# Fitting a nanobody to the helices of LYR motif-containing protein 2

The helical site on LYR motif-containing protein 2 from Microgastrinae mixes aromatic and aliphatic side chains with acidic and polar ones. A binder has to cover the greasy surface while leaving each nearby charge a partner or access to water. All structures here are modeled, so every effect on binding is a prediction, not a measurement.

Target sequence: MLNKISSSSMNLKQFLVRQQVITLYRNILRTIRKIPAKEDQNYFLDWARSEFKANKSITDEFAIKSLIVHGENSMKELEKNLNYSK

Starting nanobody: QVQLQESGGGLVQAGGSLRLSCAASGNTSSINIMGWYRQAPGKEREFVAGILSGMTSYADSVKGRFTISRDNAKNTVYLQMNSLKPEDTAVYYCAAKNILSTDRYWGQGTQVTVSS

Predicted complex (target, then binder):
Amino acid sequence: MLNKISSSSMNLKQFLVRQQVITLYRNILRTIRKIPAKEDQNYFLDWARSEFKANKSITDEFAIKSLIVHGENSMKELEKNLNYSK
Amino acid sequence: QVQLQESGGGLVQAGGSLRLSCAASGNTSSINIMGWYRQAPGKEREFVAGILSGMTSYADSVKGRFTISRDNAKNTVYLQMNSLKPEDTAVYYCAAKNILSTDRYWGQGTQVTVSS
């Protein structure tokens, strides 16, 4: 899971951006559950974990916001494919 | 109605590299997931890598060494295999499907042999 930033030096802005990441991750997981095949769900769960694990030690707001943009774009692409021509 | 043709397999020494290709033909308009599986003698077929719209997933055993990519214009998926190990020896199968389906199309397989 995401590591807690030190409370003694953490500013409120970093905390709020980190909450956005947590909310986005939950939404991605919710979208993945719409995938019919369980094996495919597991593949995308691995993708999601890898994406967010690689960035969970980041404290730089720019890097965290870049993760948010990448995650949102990926979720849109997944939703598009789940709703394509249906 | 989808045909998958793998190429690029062969014999390579440990530490070496190979690049596999898989071209899809036929009724490909609904294909949005492509990937690679492998089967070593006496073992079950296992997932190696998959791709949908830039979202990639890898088996733990190949992370950092293998890279999957796709050319949508050619309906072709690639597997770049670096730092090959003897345990990577297997028949590699291309797979393709629609994310809404539970069934996959399979290729014929291409042999990869990594000698120590």

Numbering is sequential along each chain. Each design makes replacements in the reference, the best nanobody so far.

## The CDR2 and CDR3 contacts

The first design combines L52F, S53A and T56E. Binder L52 rests against target F44 and N81, S53 meets target E77, and T56 grazes target W47. The set is predicted to be tolerated, with about equal binding, and the reference stays. F52 additionally reaches target E77 and L78, A53 keeps its contact and E56 remains marginal, so broader contact brings no clear gain.

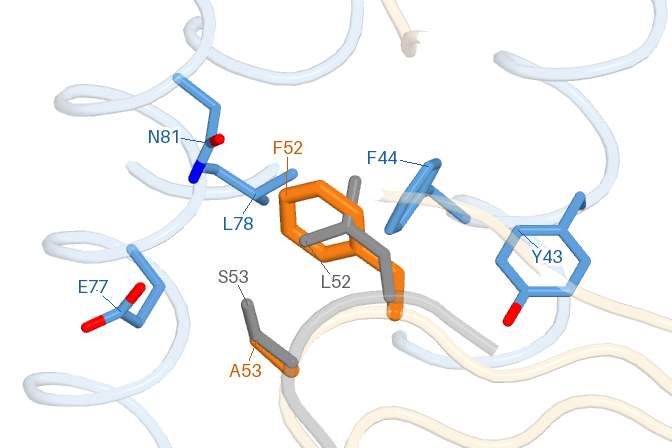
L52F and S53A, with old side chains gray, new ones orange, and target Y43, F44, E77, L78 and N81 blue. Here and below, any dashes link polar atoms that lie close in one sampled model; only those that persist from model to model count as bonds in the text.

In CDR3, K97V and I99Y replace a lysine salt-bridged to target D40 and an isoleucine lying against target I35, F44, N81 and L82. Predicted binding is far weaker. No reliable pose emerges, but a lost charge pair or an oversized ring could be responsible.

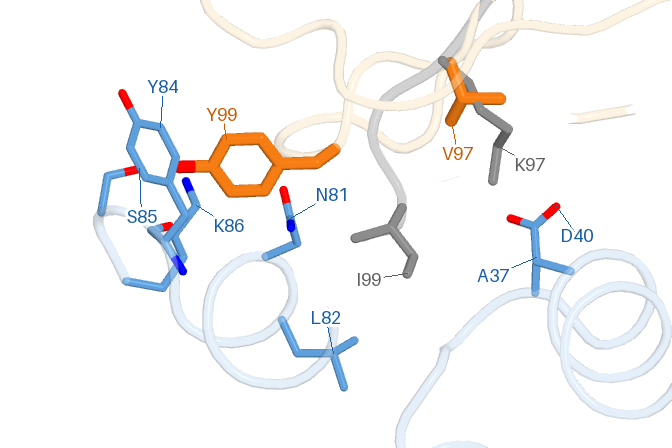
I99Y and K97V overlaid on the reference pose, near target D40, N81 and L82.

K97E changes the same partner of target D40, while T102F alters a residue without steady contact. This design is a much poorer predicted binder. Its placement is uncertain, though glutamate would plausibly repel the aspartate that lysine attracts.

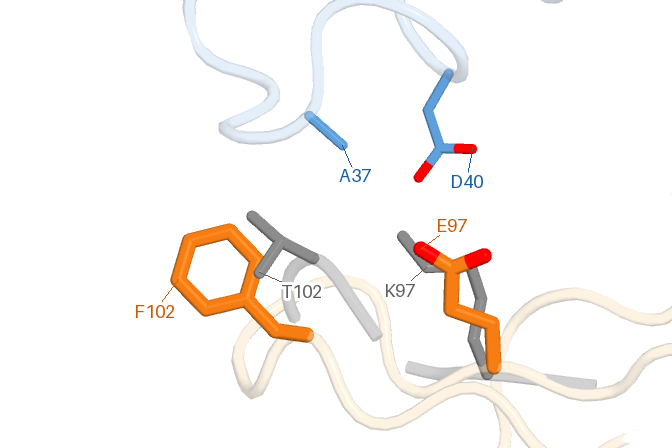
T102F and K97E overlaid on the reference pose, beside target A37 and D40.

L52F and T56E return with G54Q. The leucine contacts target F44 and N81, the threonine brushes target W47, and the glycine has no steady partner. The combination is predicted to be advantageous and becomes the reference. F52 spreads over target Y43, F44, E77, L78 and N81 and makes a backbone hydrogen bond to Y43, while Q54 reaches target H70. Binder I33 gains contact with target F44, and binder N32 loses its packing against target N81. Comparison with the first design suggests that Q54 helps, although the two also differ at position 53.

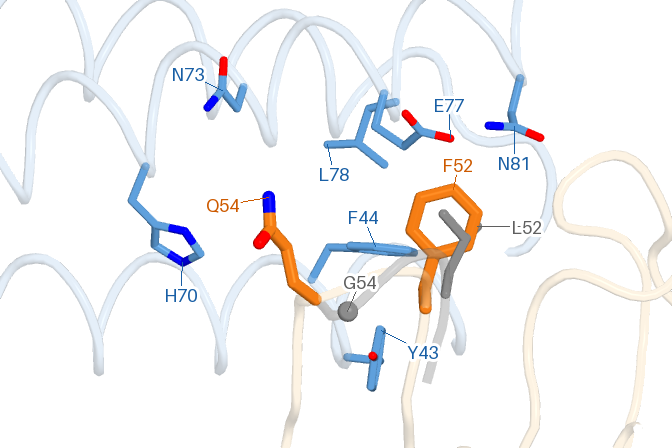
L52F and G54Q with target Y43, F44, H70, E77, L78 and N81.

## Around target Y43

I51F, F52Y and S57E alter residues that all hydrogen-bond to target Y43. F52 also covers the patch around target F44, and S57 bonds to target D46. Predicted binding is much weaker, with no dependable pose. Crowding, or a new carboxylate beside target D46, may explain it.

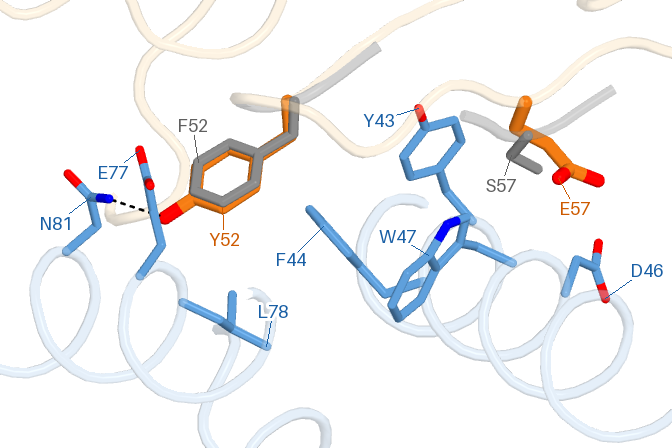
F52Y and S57E with target Y43, F44, D46 and W47.

Next come I51Y, M55Y and Y58K. I51 and M55 make backbone hydrogen bonds to target Y43, and Y58 makes one to target D46. The methionine also nestles among target F44, W47, S74 and L78. The set is predicted to be severely damaging. The geometry is unresolved, but rigid rings may fit badly where aliphatic chains sit.

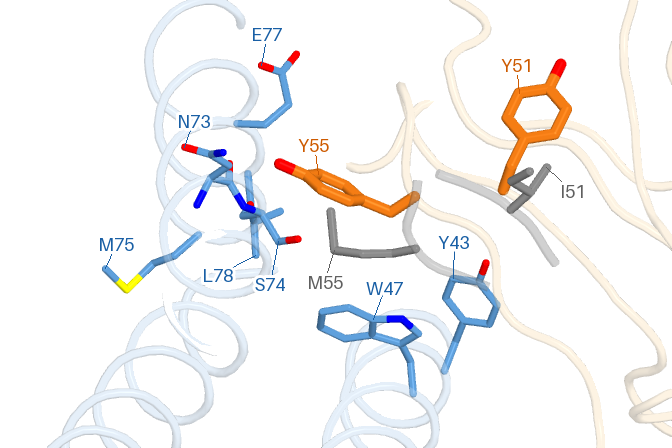
M55Y and I51Y with target Y43, W47, S74 and L78.

G50P and S53R replace a glycine whose backbone bonds to target Y43 and a serine touching target E77. The result is a poorer predicted binder. P50 leans on target Y43, and R53 forms a salt bridge with target E77 but approaches the like-charged target K80. Binder I33 and Y37 gain packing, while I51 and M55 lose their backbone bonds to target Y43. Repulsion or proline's constrained backbone may outweigh the new charge pair.

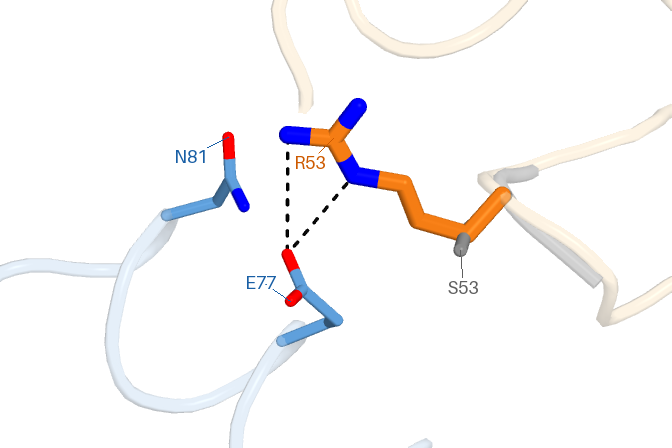
S53R beside target E77 and N81.

## The target's loops and aromatic patch

S53Y, L100W and T102L enlarge residues that respectively touch target E77, lie against target P36 and L82, and skim target A37. Predicted binding is far weaker. The complex cannot be placed reliably, so excess bulk is only a possible cause.

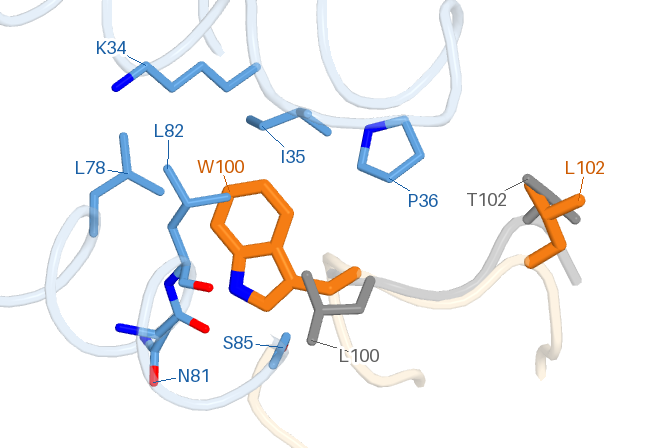
L100W and T102L with target I35, P36, L82 and S85.

Another design joins K97R, L100F and R104A. K97 pairs with target D40, L100 contacts target P36 and L82, and R104 pairs with target E39 and D40. Together these replacements are predicted to be highly damaging, and the pose is uncertain. Losing the R104 salt bridges is a plausible reason, though the other changes may contribute.

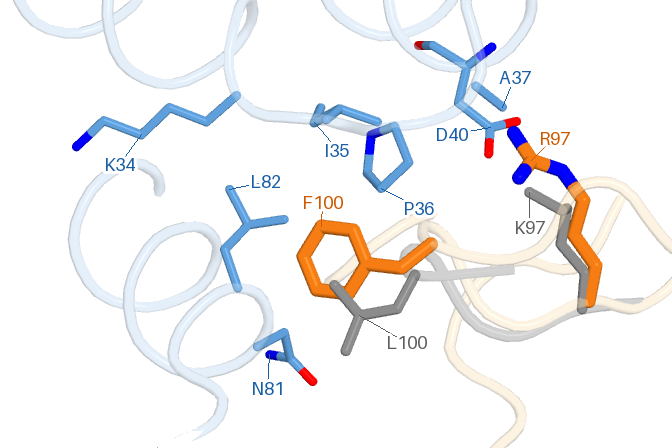
L100F and K97R overlaid on the reference pose, near target P36, D40 and L82.

G50F, M55W and I99Y put rings in place of the glycine bonded to target Y43, the methionine by target W47 and L78, and the isoleucine by target I35 and L82. This is a far poorer predicted binder. Overfilling seems likely, but there is no trustworthy pose to confirm it.

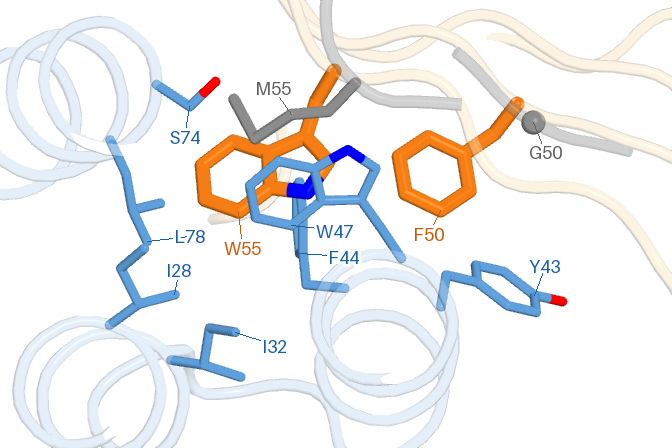
M55W and G50F with target Y43, F44, W47 and L78.

G50V, Y58P and T102A change the glycine bonded to target Y43, the tyrosine with a backbone bond to target D46, and the threonine skimming target A37. Predicted binding is stronger, and all three enter the reference. V50 sits against target Y43 and F44, whereas P58 and A102 have no steady contacts. Binder Y37 switches its hydrogen bond from target E39 to Y43, and Q54 bonds to target H70. Valine's compact hydrophobic contact may offset the lost backbone bonds, including those from binder I51 and F52, but its contribution is not isolated.

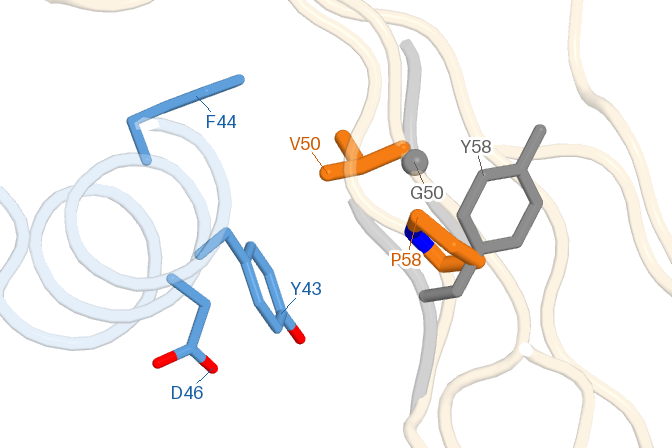
G50V and Y58P with target Y43, F44 and D46.

## The edge near target L82

L100D and S101K add charges where the leucine touches target P36, L82 and S85 and the serine has no regular partner. The pair is predicted to be very damaging. No pose is convincing, though an unpaired carboxylate could be costly to remove from water here.

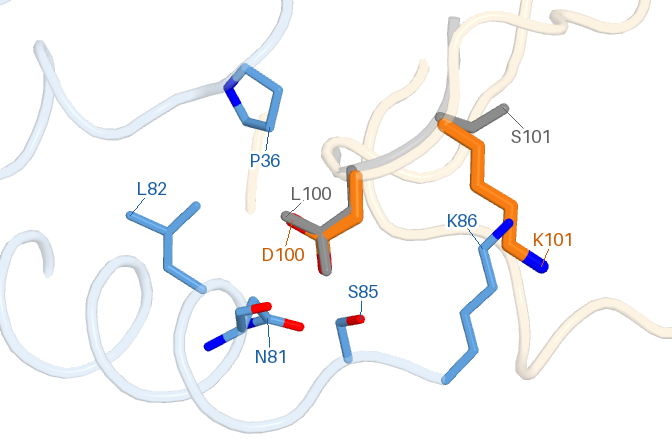
L100D and S101K overlaid on the reference pose, near target P36, L82 and S85.

S53R, M55F and L100Y alter the contacts with target E77, the patch around target W47, and target P36, L82 and S85, respectively. Predicted binding is much weaker, and the arrangement is unclear. Each change echoes an earlier setback, so arginine or either ring could contribute.

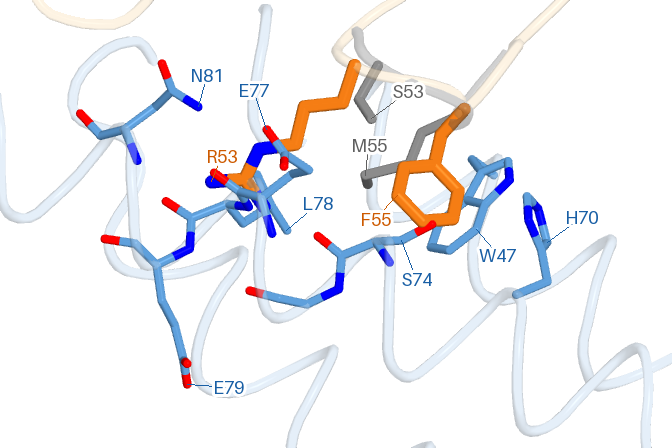
M55F and S53R overlaid on the reference pose, near target W47, S74, E77 and L78.

I33V shortens a CDR1 residue touching target F44. It comes with L100D, at the contact with target P36, L82 and S85, and S101V, at a position lacking steady contact. The design is a far poorer predicted binder, without a reliable pose. Suspicion falls on D100 again, although it is never tested alone.

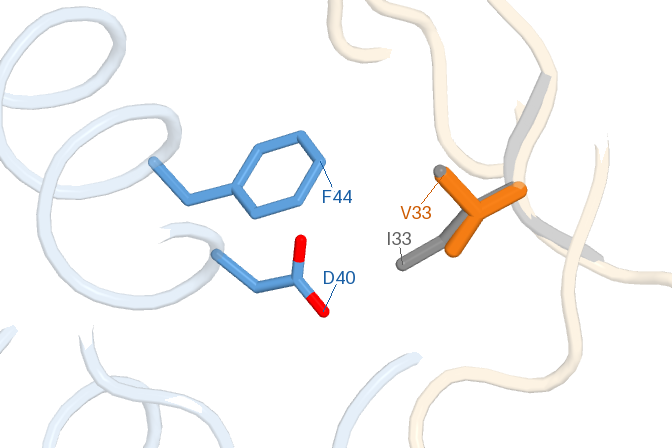
I33V overlaid on the reference pose, beside target D40 and F44.

S53A and L100N replace the serine against target E77 and the leucine against target P36, L82 and S85. The pair is predicted to be advantageous and is carried forward. N100 hydrogen-bonds to the backbone of target N81 and N83 and rests against L82 and N83. A53 keeps its contact, while Q54 trades its hydrogen bond for packing against target H70 and N73. A neutral amide can donate hydrogen bonds that aspartate cannot, which may explain the gain, though A53 could share the credit.

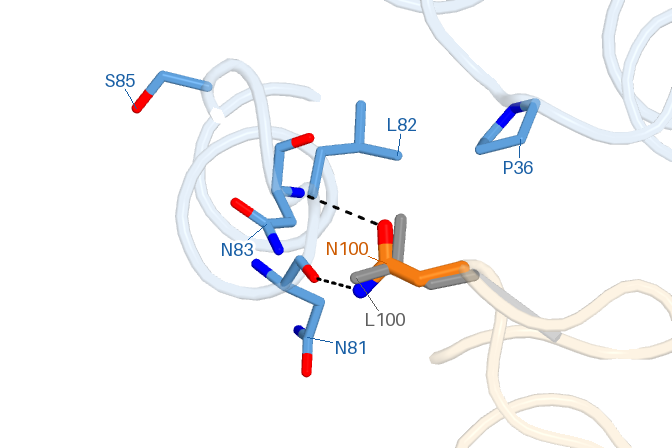
L100N with target P36, N81, L82, N83 and S85.

## Around target F44

I33Y, F52K and S57G change an isoleucine grazing target D40 and F44, the ring covering target F44, E77, L78 and N81, and a serine bonded to the backbone of target Y43. Predicted binding is far weaker. The pose is undetermined, but putting a charge on a greasy patch and removing a bonding hydroxyl are both plausible costs.

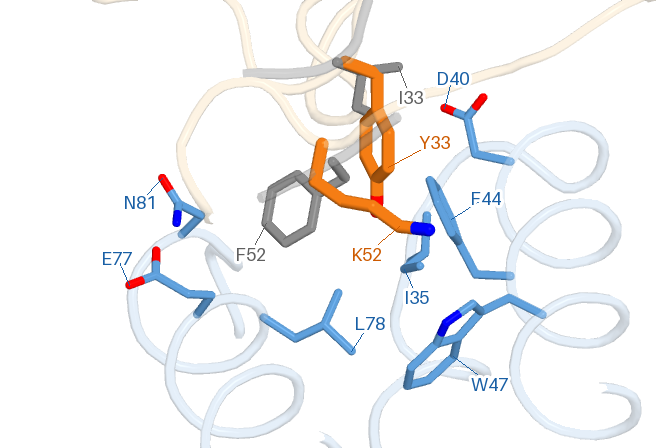
F52K and I33Y overlaid on the reference pose, near target D40, F44, E77 and L78.

## The whole interface

The best design carries G50V, L52F, S53A, G54Q, T56E, Y58P, L100N and T102A. It is a far better predicted binder than the start, with a confidently modeled interface.

Final sequence: QVQLQESGGGLVQAGGSLRLSCAASGNTSSINIMGWYRQAPGKEREFVAVIFAQMESPADSVKGRFTISRDNAKNTVYLQMNSLKPEDTAVYYCAAKNINSADRYWGQGTQVTVSS

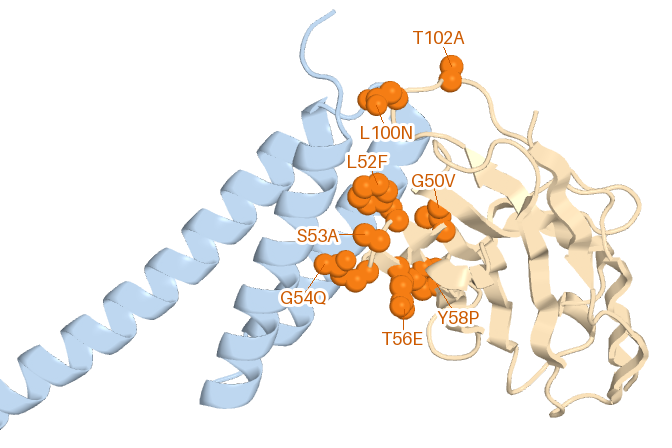
The final complex, with the target pale blue, the binder pale orange and side chains that differ from the start as orange spheres.

The predictions favor a hydrophobic center, with binder F47, V50, F52 and M55 covering target Y43, F44, W47 and L78, and binder I99 against target I35 and L82. They favor keeping the positive binder K97 and R104 opposite target E39 and D40. Around this center, neutral polar side chains suit the site: binder N32, Y37, S57 and N100 supply hydrogen bonds, Q54 lies against target H70, and a small residue at 53 fits beside target E77.

Because the replacements come in groups, the warnings are inferences. The predictions argue against removing the CDR3 salt bridges, placing aromatic rings at binder positions 51, 55, 99 or 100, and introducing lysine at 52, arginine at 53 or aspartate at 100.